Student: The target is a multifunctional fusion protein from Acetomicrobium.

Target sequence: MTFLPLYGINVSENPTYEGDDMNKIKLIYEGKAKKVYETDDPTLVIFEYKDSLTAFNAQKKDTMQGKGRLTNLISATFLKLLQDKGIPTHFVKLLDDNHQLVKRLKIIPLEVVVRNTSTGSLCKRLGVEEGLDLVPPLVEFYLKNDELGDPLVTEDHIRAFCFASKPQVEKMKELSLKVNDMLSKYLYERGIKLVDFKLEFGTDEEGNIYVADEISPDTCRFWDLSSKERLDKDRFRKDLGNVLEAYEEIWRRISQPKTTTQKRYEARLFIYLKEGVLDTQGKTVLSSLHSLNYPEVQDVRVGKYLKITLNSPSHQEAEFKVKKMCEDLLVNDLIEEYAFELEEI

Starting minibinder: SFLTSFKGRPLTPEEQLYYRKLYKLLRAFKFDFELAVAEAEDDDDASDEEIAEALRAVLRETAAQIIEAFRILGPSESTAELLEEMAKEIIREL

In silico complex, binder last:
């Protein structure tokens, strides 16, 4: 079977499966987040997403009306994005708000986690603080076994117990890191930091490996770049409130078409030393002012001013770009802070 | 990488910070380069090795430009010099 990116993806051909109950032949699996049904085509199944919300290996549960819809739409959007960029996924097409058509795969019994920033079980397991940049990203493997609580396994464990072949492990790592690159960029442009995520993989009858399961706030940690608020299932895990609103906010940011109309912006950026950091230039200037008979001057702090002109489709996207430039290039976060004014010109 | 030393000596927090900045910028550039090559429908007879060498050449030039920007904006000259050495290793690993 030749896998064609345009076939059954984003393009609604109005096939017999779309919104048609005749496509659901038999329920073959029901999990915590979704039901899986057979179809007339033995190579395809239908995922039906539930309003269930679970955490801690189903020790914490709830039901939230509309959660299944959001999970379905968000996952379909991300999987389609990845396929358009050449990542093999099981996604075929979206059927309706709660259903998607996907390839029937033999699931590899592993979860692959990629981490860009320390949080969650990593921090507890290793005694590291939350929020550390992990460069390059970490890749971890977990055995899919609910009774054992999905334990962390090494590549040697995978080989020794034949959970996957060595070529499969290498392919899963390669694909996971490509997914990380693609999603991180996509989300950053929308003001979202991709903190970490989990992937599952499956094989077809020919042994080809595909990204399976889902990509959603259930499987990813998303932090808002401006507020640092969590926009994912951590709100449920940590009883932070507004759980469904987090899923709605992710959907809002990824479902809006990105305009291509460019506007010009001027950012007036001020970079200055953090309070308490020694400013030897300021002290020298202060001493000079005192020598020149300005004894009333009590302190001088020296900073940098950058005037940046940039093109962007919106004020909000320009704001994220300026923040990114500061993080990547312009600001020494150990000793400096920054502020900027942004104006369309 | 979680790089805390280089060529047998510990890195300062500033050196570690700027290593991470440089790594992220070069990785992002590599990703964008590879997307551009794929979108151009590279039907030309350029080999994978020729594309890889073109990428390395552009990464070397890009790293030099980034480090020069760092010299203007903030880190000590010794940090900038260390980054020149580290860039070679980053590019080799990428």
């Amino acid at each position: 079977m030749t896998f064609l990116p345009l076939y059954g993806i984003n393009v609604s051909e109005n096939p017999t499966y779309e919104g048609d109950d005749m496509n659901k032949i038999k329920l073959i699996y029901e999990g915590k987040a979704k039901k899986v049904y057979e179809t007339d085509d033995p190579t395809l199944v239908i995922f039906e997403y539930k309003d269930s919300l679970t955490a801690f290996n189903a020790q914490k549960k709830d039901t939230m009306q509309g959660k299944g819809r959001l999970t379905n739409l968000i996952s379909a959007t991300f999987l389609k994005l990845l396929q358009d960029k050449g990542i093999p996924t099981h996604f075929v097409k979206l059927l309706d708000d709660n259903h998607q058509l996907v390839k029937r795969l033999k699931i590899i019994p592993l979860e692959v986690v990629v981490r860009n920033t320390s949080t969650g079980s990593l921090c507890k397991r290793l005694g590291v603080e939350e929020g550390l940049d992990l460069v390059p990203p970490l890749v971890e493997f977990y055995l899919k076994n609910d009774e054992l609580g999905d334990p962390l396994v090494t590549e040697d464990h995978i080989r020794a117990f034949c959970f996957a072949s060595k070529p499969q492990v290498e392919k899963m790592k390669e694909l996971s890191l490509k997914v990380n690159d693609m999603l991180s960029k996509y989300l950053y442009e929308r003001g979202i930091k991709l903190v970490d995520f989990k992937l599952e993989f499956g094989t077809d009858e020919e042994g080809n490996i595909y990204v399976a399961d889902e990509i959603s706030p259930d499987t990813c940690r998303f932090w808002d770049l401006s507020s640092k608020e969590r926009l994912d299932k951590d709100r449920f895990r940590k009883d932070l409130g507004n759980v469904l609103e987090a899923y709605e906010e992710i959907w809002r940011r990824i479902s809006q078409p990105k305009t291509t109309t460019q506007k010009r912006y001027e950012a007036r950026l001020f970079i200055y030393l953090k309070e308490g950091v020694l400013d030897t230039q300021g002290k020298t200037v202060l001493s000079s002012l005192h020598s020149l008979n300005y004894p009333e001057v009590q302190d001088v702090r020296v900073g940098k001013y950058l005037k940046i002109t940039l093109n962007s489709p919106s004020h909000q996207e320009a704001e994220f770009k300026v923040k990114k430039m500061c993080e990547d290039l312009l600001v020494n976060d150990l000793i400096e802070e920054y502020a900027f004014e942004l104006e369309e010109i | 990488s979680f790089l805390t030393s280089f060529k047998g000596r510990p890195l300062t927090p500033e050196e570690q910070l700027y290593y991470r900045k440089l790594y992220k910028l070069l990785r992002a550039f590599k990703f964008d380069f590879e997307l551009a090559v794929a979108e151009a429908e590279d039907d030309d007879d350029a080999s994978d090795e020729e594309i890889a060498e073109a990428l390395r050449a552009v990464l070397r030039e890009t790293a030099a430009q980034i480090i020069e920007a760092f010299r203007i904006l903030g880190p000590s000259e010794s940090t900038a010099e260390l980054l020149e050495e580290m860039a070679k290793e980053i590019i080799r690993e990428l």

All structures and binding outcomes here are predicted, and none are measured.

Which direction does binding move with Leu35Met + Met86Gln in the binder?

Tutor: Nowhere; predicted binding stays about flat. On binder helix 1, Leu35 only grazes target Lys85, while the longer methionine rests against Lys85 and Met182. Meanwhile, binder Lys24 loses its salt bridge to target Asp133, possibly offsetting that gain. Position 86, on helix 3, stays off the interface. The starting design remains the reference, our best so far.

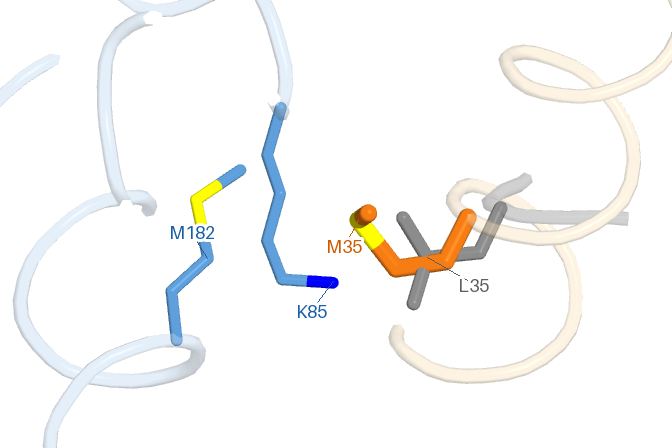
Leu35Met beside target Lys85 and Met182, with the old side chain gray, the new one orange and target residues blue. Here and below, any dashes link polar atoms that lie close in one sampled model; only those that persist from model to model count as bonds in the text.

Student: True or false: relative to the reference, Asp44Lys + Asp45Ala would favor binding.

Tutor: False; predicted binding is essentially unaffected. Neither loop position holds a contact with the target before or after, which may explain why the charge change is tolerated. The reference stays.

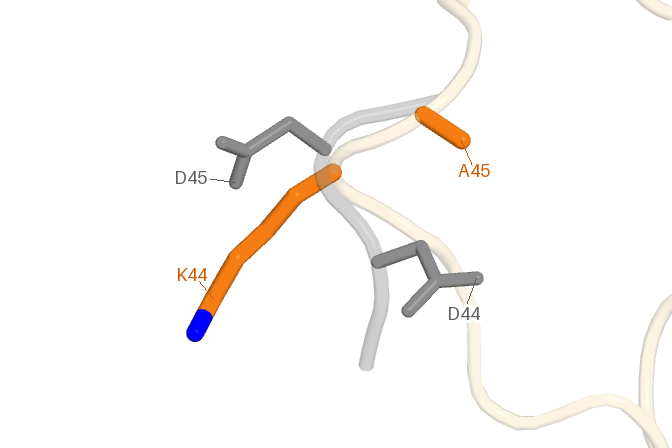
Asp44Lys + Asp45Ala, with no target residue close enough to draw.

Student: Can you tell me whether Phe2Leu + Glu14Asp damages the interface?

Tutor: Yes, predicted binding suffers. Loop position 2 skims target Val135 either way. On helix 1, Glu14 brushes target Asn332 and Leu334, while the shorter aspartate hydrogen-bonds to Asn332. However, binder Lys21 loses its salt bridge to target Asp333, perhaps the greater cost. Neither mutation is kept.

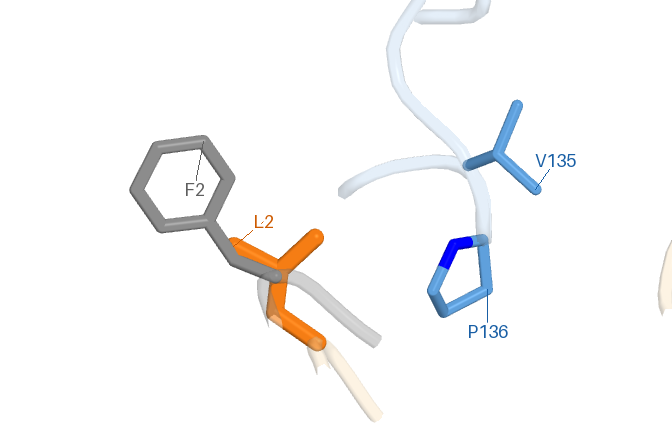
Phe2Leu near target Val135 and Pro136.

Student: Quick sanity check on Ser5Asp + Arg20Lys: gain, loss, or wash?

Tutor: A large predicted loss. In the reference, Arg20 on helix 1 lies against target Val135, and loop residue Ser5 has no lasting contact. The mutant cannot be placed reliably on the target, so contacts cannot show which mutation is responsible.

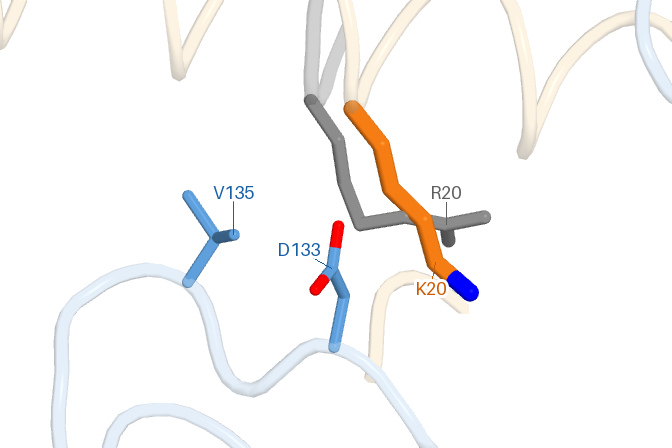
Arg20Lys overlaid on the reference pose, near target Asp133 and Val135.

Student: Should I expect Phe70Glu + Leu73Ile to leave binding intact, or change it?

Tutor: Expect a change, much for the worse, with no dependable pose. In the reference, both helix 2 residues cover target Leu329. Leu73 also meets target Leu306 and Leu330, and its backbone hydrogen-bonds to Lys304. Glutamate's charge probably suits this greasy patch poorly, and isoleucine's different branching may add to the mismatch.

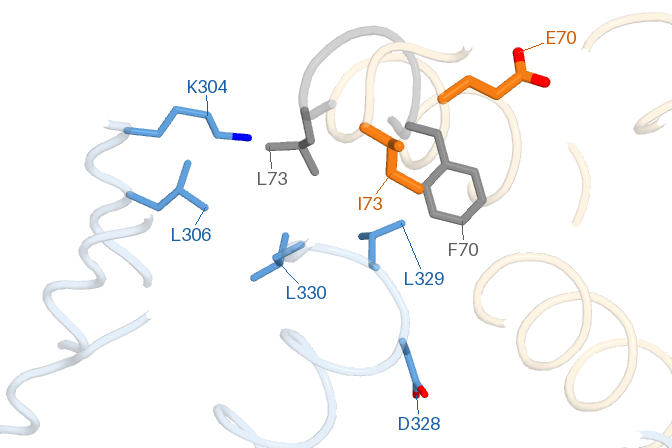
Phe70Glu + Leu73Ile overlaid on the reference pose, with target Lys304, Leu306, Asp328, Leu329 and Leu330.

Student: Is Pro75Val + Thr79Ile harmful or helpful?

Tutor: Helpful, the predictions say, and this mutant becomes the reference. Neither loop position 75 nor helix 3 position 79 engages the target, before or after, so contacts don't explain the gain. The new hydrophobic side chains might help settle the binder just beyond helix 2.

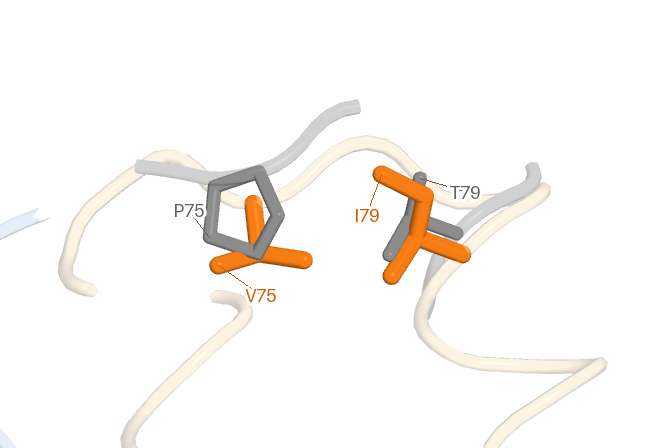
Pro75Val + Thr79Ile, with no target residue within drawing range.

Student: Which way does binding move with Leu25Ala + Ala69Trp?

Tutor: Sharply downward in the prediction, and the binder's placement becomes uncertain. In the reference, Leu25 on helix 1 leans on target Asp328, and Ala69 on helix 2 sits against target Leu329. Alanine may leave a gap at 25, or bulky tryptophan may crowd the interface at 69.

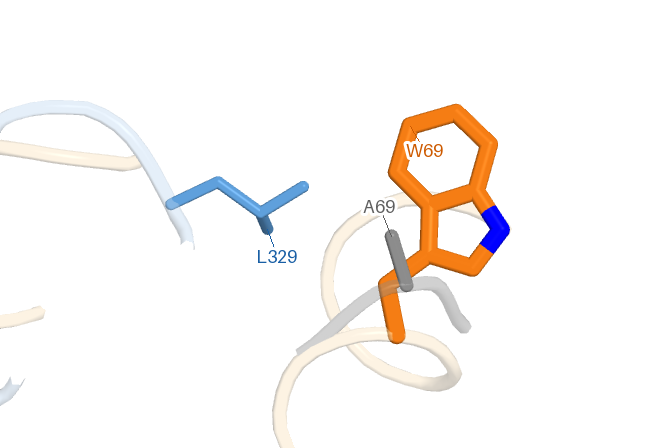
Ala69Trp beside target Leu329.

Student: True or false: Arg27Tyr + Glu39Tyr would favor binding.

Tutor: False; modelled binding is about level, so the reference stands. On helix 1, Arg27 forms a salt bridge with target Asp181 and a hydrogen bond to the backbone of Leu177. Tyrosine instead lies against target Val135, Pro136 and Pro137. Position 39 trades its salt bridge with target Lys85 for packing. Binder Arg20 and Phe31 lose contact with target Val135 and Met182, respectively, but the new aromatic contacts may compensate.

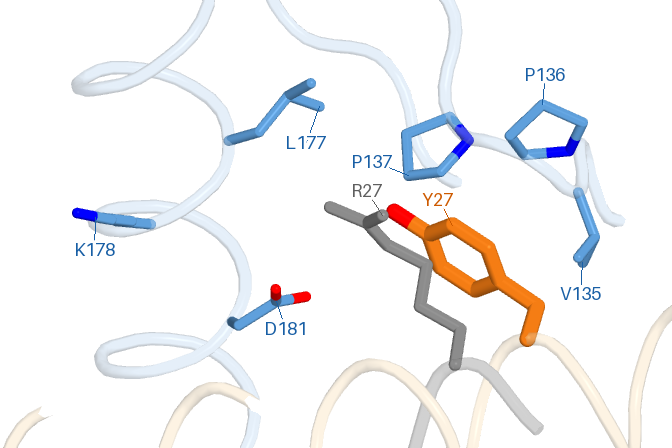
Arg27Tyr among target Val135, Pro136, Pro137, Leu177 and Asp181.

Student: Does Arg20Lys + Ala46Leu damage the interface?

Tutor: No, it is predicted to benefit binding, and both mutations join the reference. Lys20 keeps arginine's contact with target Val135 and adds a hydrogen bond to the backbone of Asp133, a natural partner for its amino group. Loop position 46 remains off the interface. The new bond plausibly helps, though its effect isn't isolated. Lysine is evidently acceptable here, which casts suspicion on Ser5Asp in the earlier pairing.

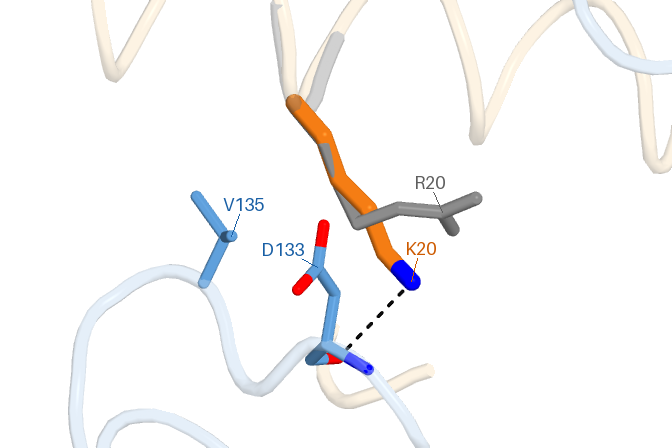
Arg20Lys beside target Asp133 and Val135.

Student: Lys24Ile + Phe70Met: gain, loss, or wash?

Tutor: A predicted loss. Binder Lys24 pairs with target Asp133 and lies along Val135; uncharged isoleucine gives up both and only brushes target Asp328. Met70 keeps phenylalanine's contact with target Leu329, so position 24 looks the likelier cause.

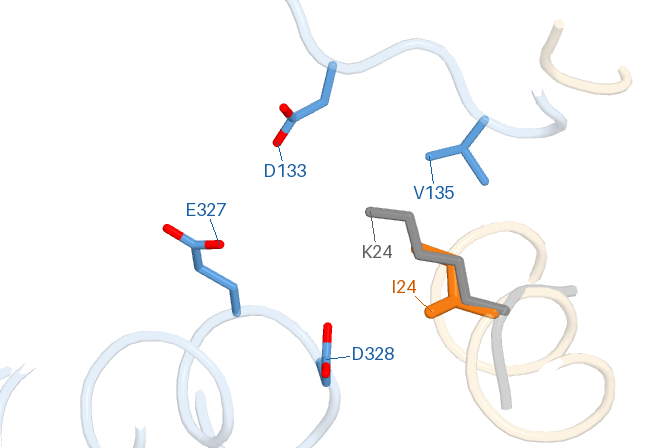
Lys24Ile with target Asp133, Val135, Glu327 and Asp328.

Student: Should I expect Phe29Lys + Lys88Glu to leave binding intact, or change it?

Tutor: Expect it to stay intact. Position 29 on helix 1 and position 88 on helix 3 make no persistent target contact in either design, so their new charges probably matter little there. The reference is unchanged.

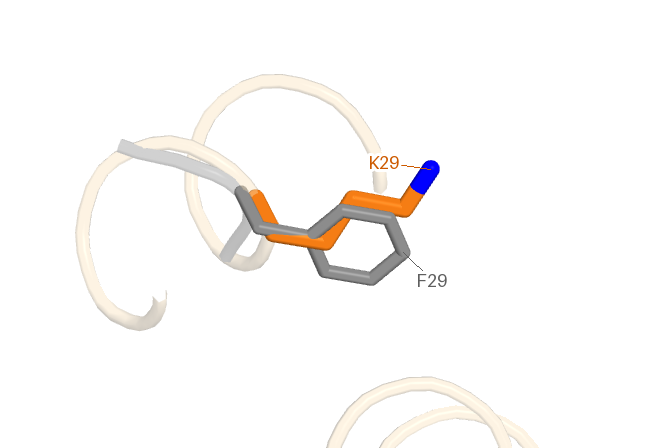
Phe29Lys, with no target residue near enough to show.

Student: Is Ala40Ser + Asp45Ala harmful or helpful?

Tutor: Neither, going by the predictions. Both loop positions stay off the interface. Binder Ala69 loses contact with target Leu329, apparently at little cost. Neither mutation carries forward.

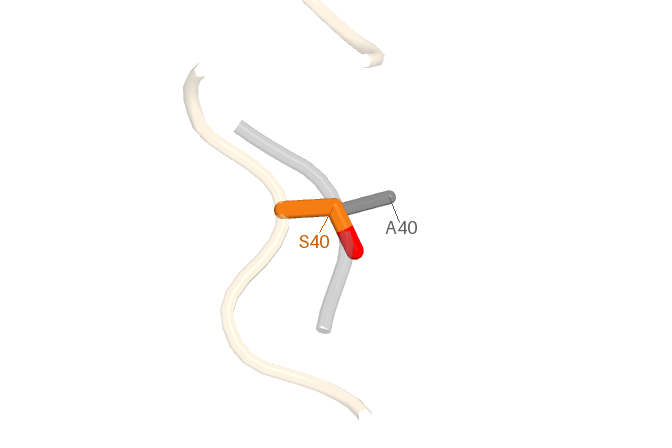
Ala40Ser, with no target residue in drawing range.

Student: Which direction does binding move with Tyr19Trp + Leu35Met?

Tutor: Downward, as modelled. On helix 1, Tyr19 grazes target Val135 and Pro136, and tryptophan loses even that, while Met35 settles against target Lys85. Binder Lys20 loses its hydrogen bond, and binder Tyr23 leaves target Pro136. Binder Lys24 leaves target Val135 and pairs with Asp328, close to the target's like-charged Lys324. Since Leu35Met was tolerated earlier, tryptophan's bulk may be disturbing its neighbors.

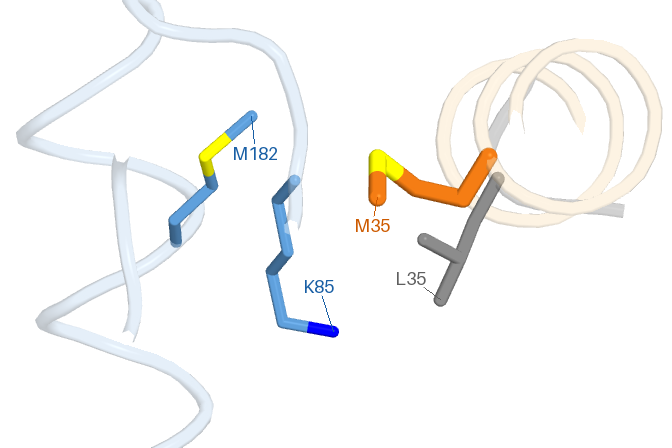
Leu35Met near target Lys85 and Met182.

Student: True or false: Glu14Ser + Asp32Tyr would favor binding.

Tutor: False; it is predicted to disfavor binding strongly. In the current reference, Glu14 hydrogen-bonds to target Asn332, which the short serine hardly reaches. Asp32, also on helix 1, forms a salt bridge with target Lys185, while neutral tyrosine finds no stable partner. The binder shifts, its Lys20 leaves target Asp133 and Val135, and its Lys21 loses the bridge to Asp333. Either mutation could be removing a polar anchor.

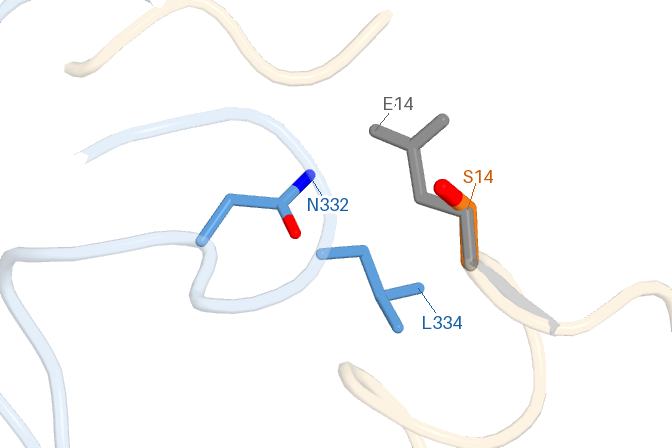
Glu14Ser near target Asn332 and Leu334, with the reference binder overlaid on the new pose.

Student: Can you tell me whether Arg27Ile + Glu39Leu damages the interface?

Tutor: Yes, computed binding suffers badly. Arg27's bridge to target Asp181 and Glu39's light touch on target Lys85 vanish, with nothing in their place. The binder moves, its Lys20 loses target Asp133, and its Lys20 and Tyr23 both leave Val135. Unlike the earlier tyrosines, these smaller side chains may be unable to reach substitute contacts.

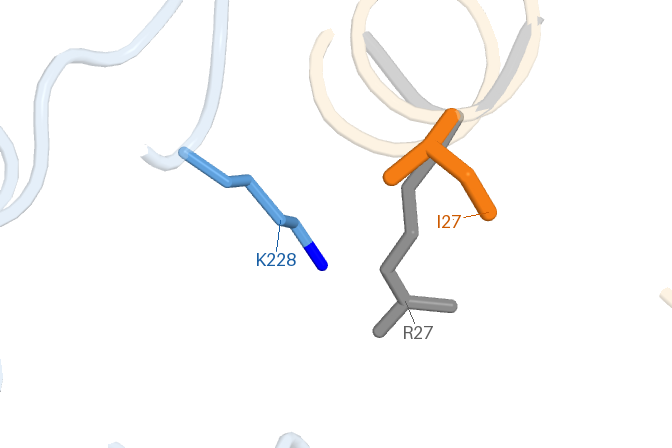
Arg27Ile with target Lys228, with the reference binder overlaid on the new pose.

Student: Quick check on Glu14Arg + Arg27Trp: gain, loss, or wash?

Tutor: A large loss in predicted binding. Arg14 lacks glutamate's hydrogen bond to target Asn332, and Trp27 trades target Asp181 for Val135, Pro136 and Pro137. Binder Lys20 again loses its contacts, and binder Lys21 its bridge to target Asp333. Tyrosine made a similar trade at 27 without harm, so the charge reversal at 14 is suspect, though tryptophan's size may contribute.

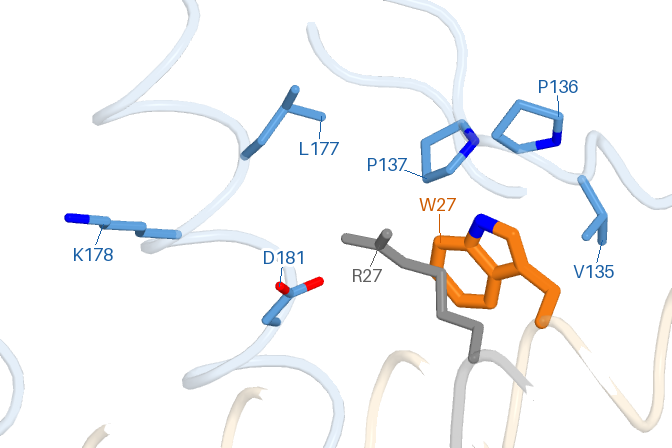
Arg27Trp among target Val135, Pro136, Pro137, Leu177 and Asp181.

Student: Which design is best overall?

Tutor: The one carrying Arg20Lys + Ala46Leu + Pro75Val + Thr79Ile. It is predicted to bind far better than the start, with a confidently modelled interface.

Final sequence: SFLTSFKGRPLTPEEQLYYKKLYKLLRAFKFDFELAVAEAEDDDDLSDEEIAEALRAVLRETAAQIIEAFRILGVSESIAELLEEMAKEIIREL

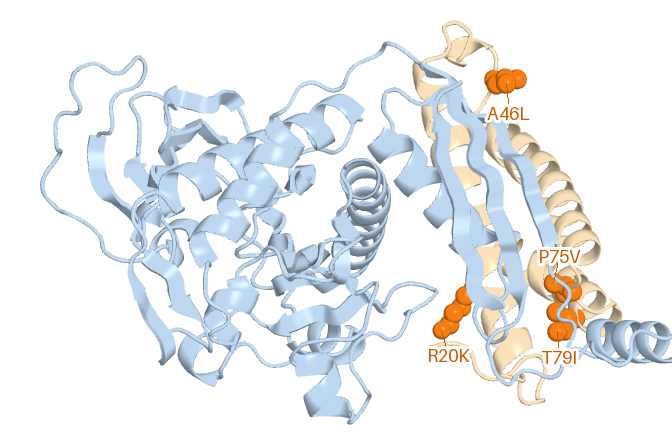
The final complex, with the target pale blue, the binder pale orange and side chains that differ from the start as orange spheres.

Student: What does this target want from a binder?

Tutor: On helix 1, the predictions favor complementary charges and hydrogen bonds. Binder Lys20 and Lys24 engage target Asp133 and Val135, Lys21 pairs with target Asp333, Arg27 with target Asp181, and Asp32 with target Lys185. Glutamate looks preferable at 14, beside target Asn332: every mutant replacing it fares worse and loses Lys21's salt bridge, although each carries a second mutation. Binder Leu17, Tyr18, Tyr23, Leu25 and Phe31 supply packing around these polar contacts.

On helix 2, the predictions favor nonpolar side chains against target Leu329 and Leu330: small at 69, larger at 70 and 73. Away from the interface, they favor keeping Val75 with Ile79, and Leu46 along with Lys20.

Judging from paired mutations, they argue against charge or extra bulk at the target's leucine patch, tryptophan at binder position 19, and removing a polar anchor without supplying another contact.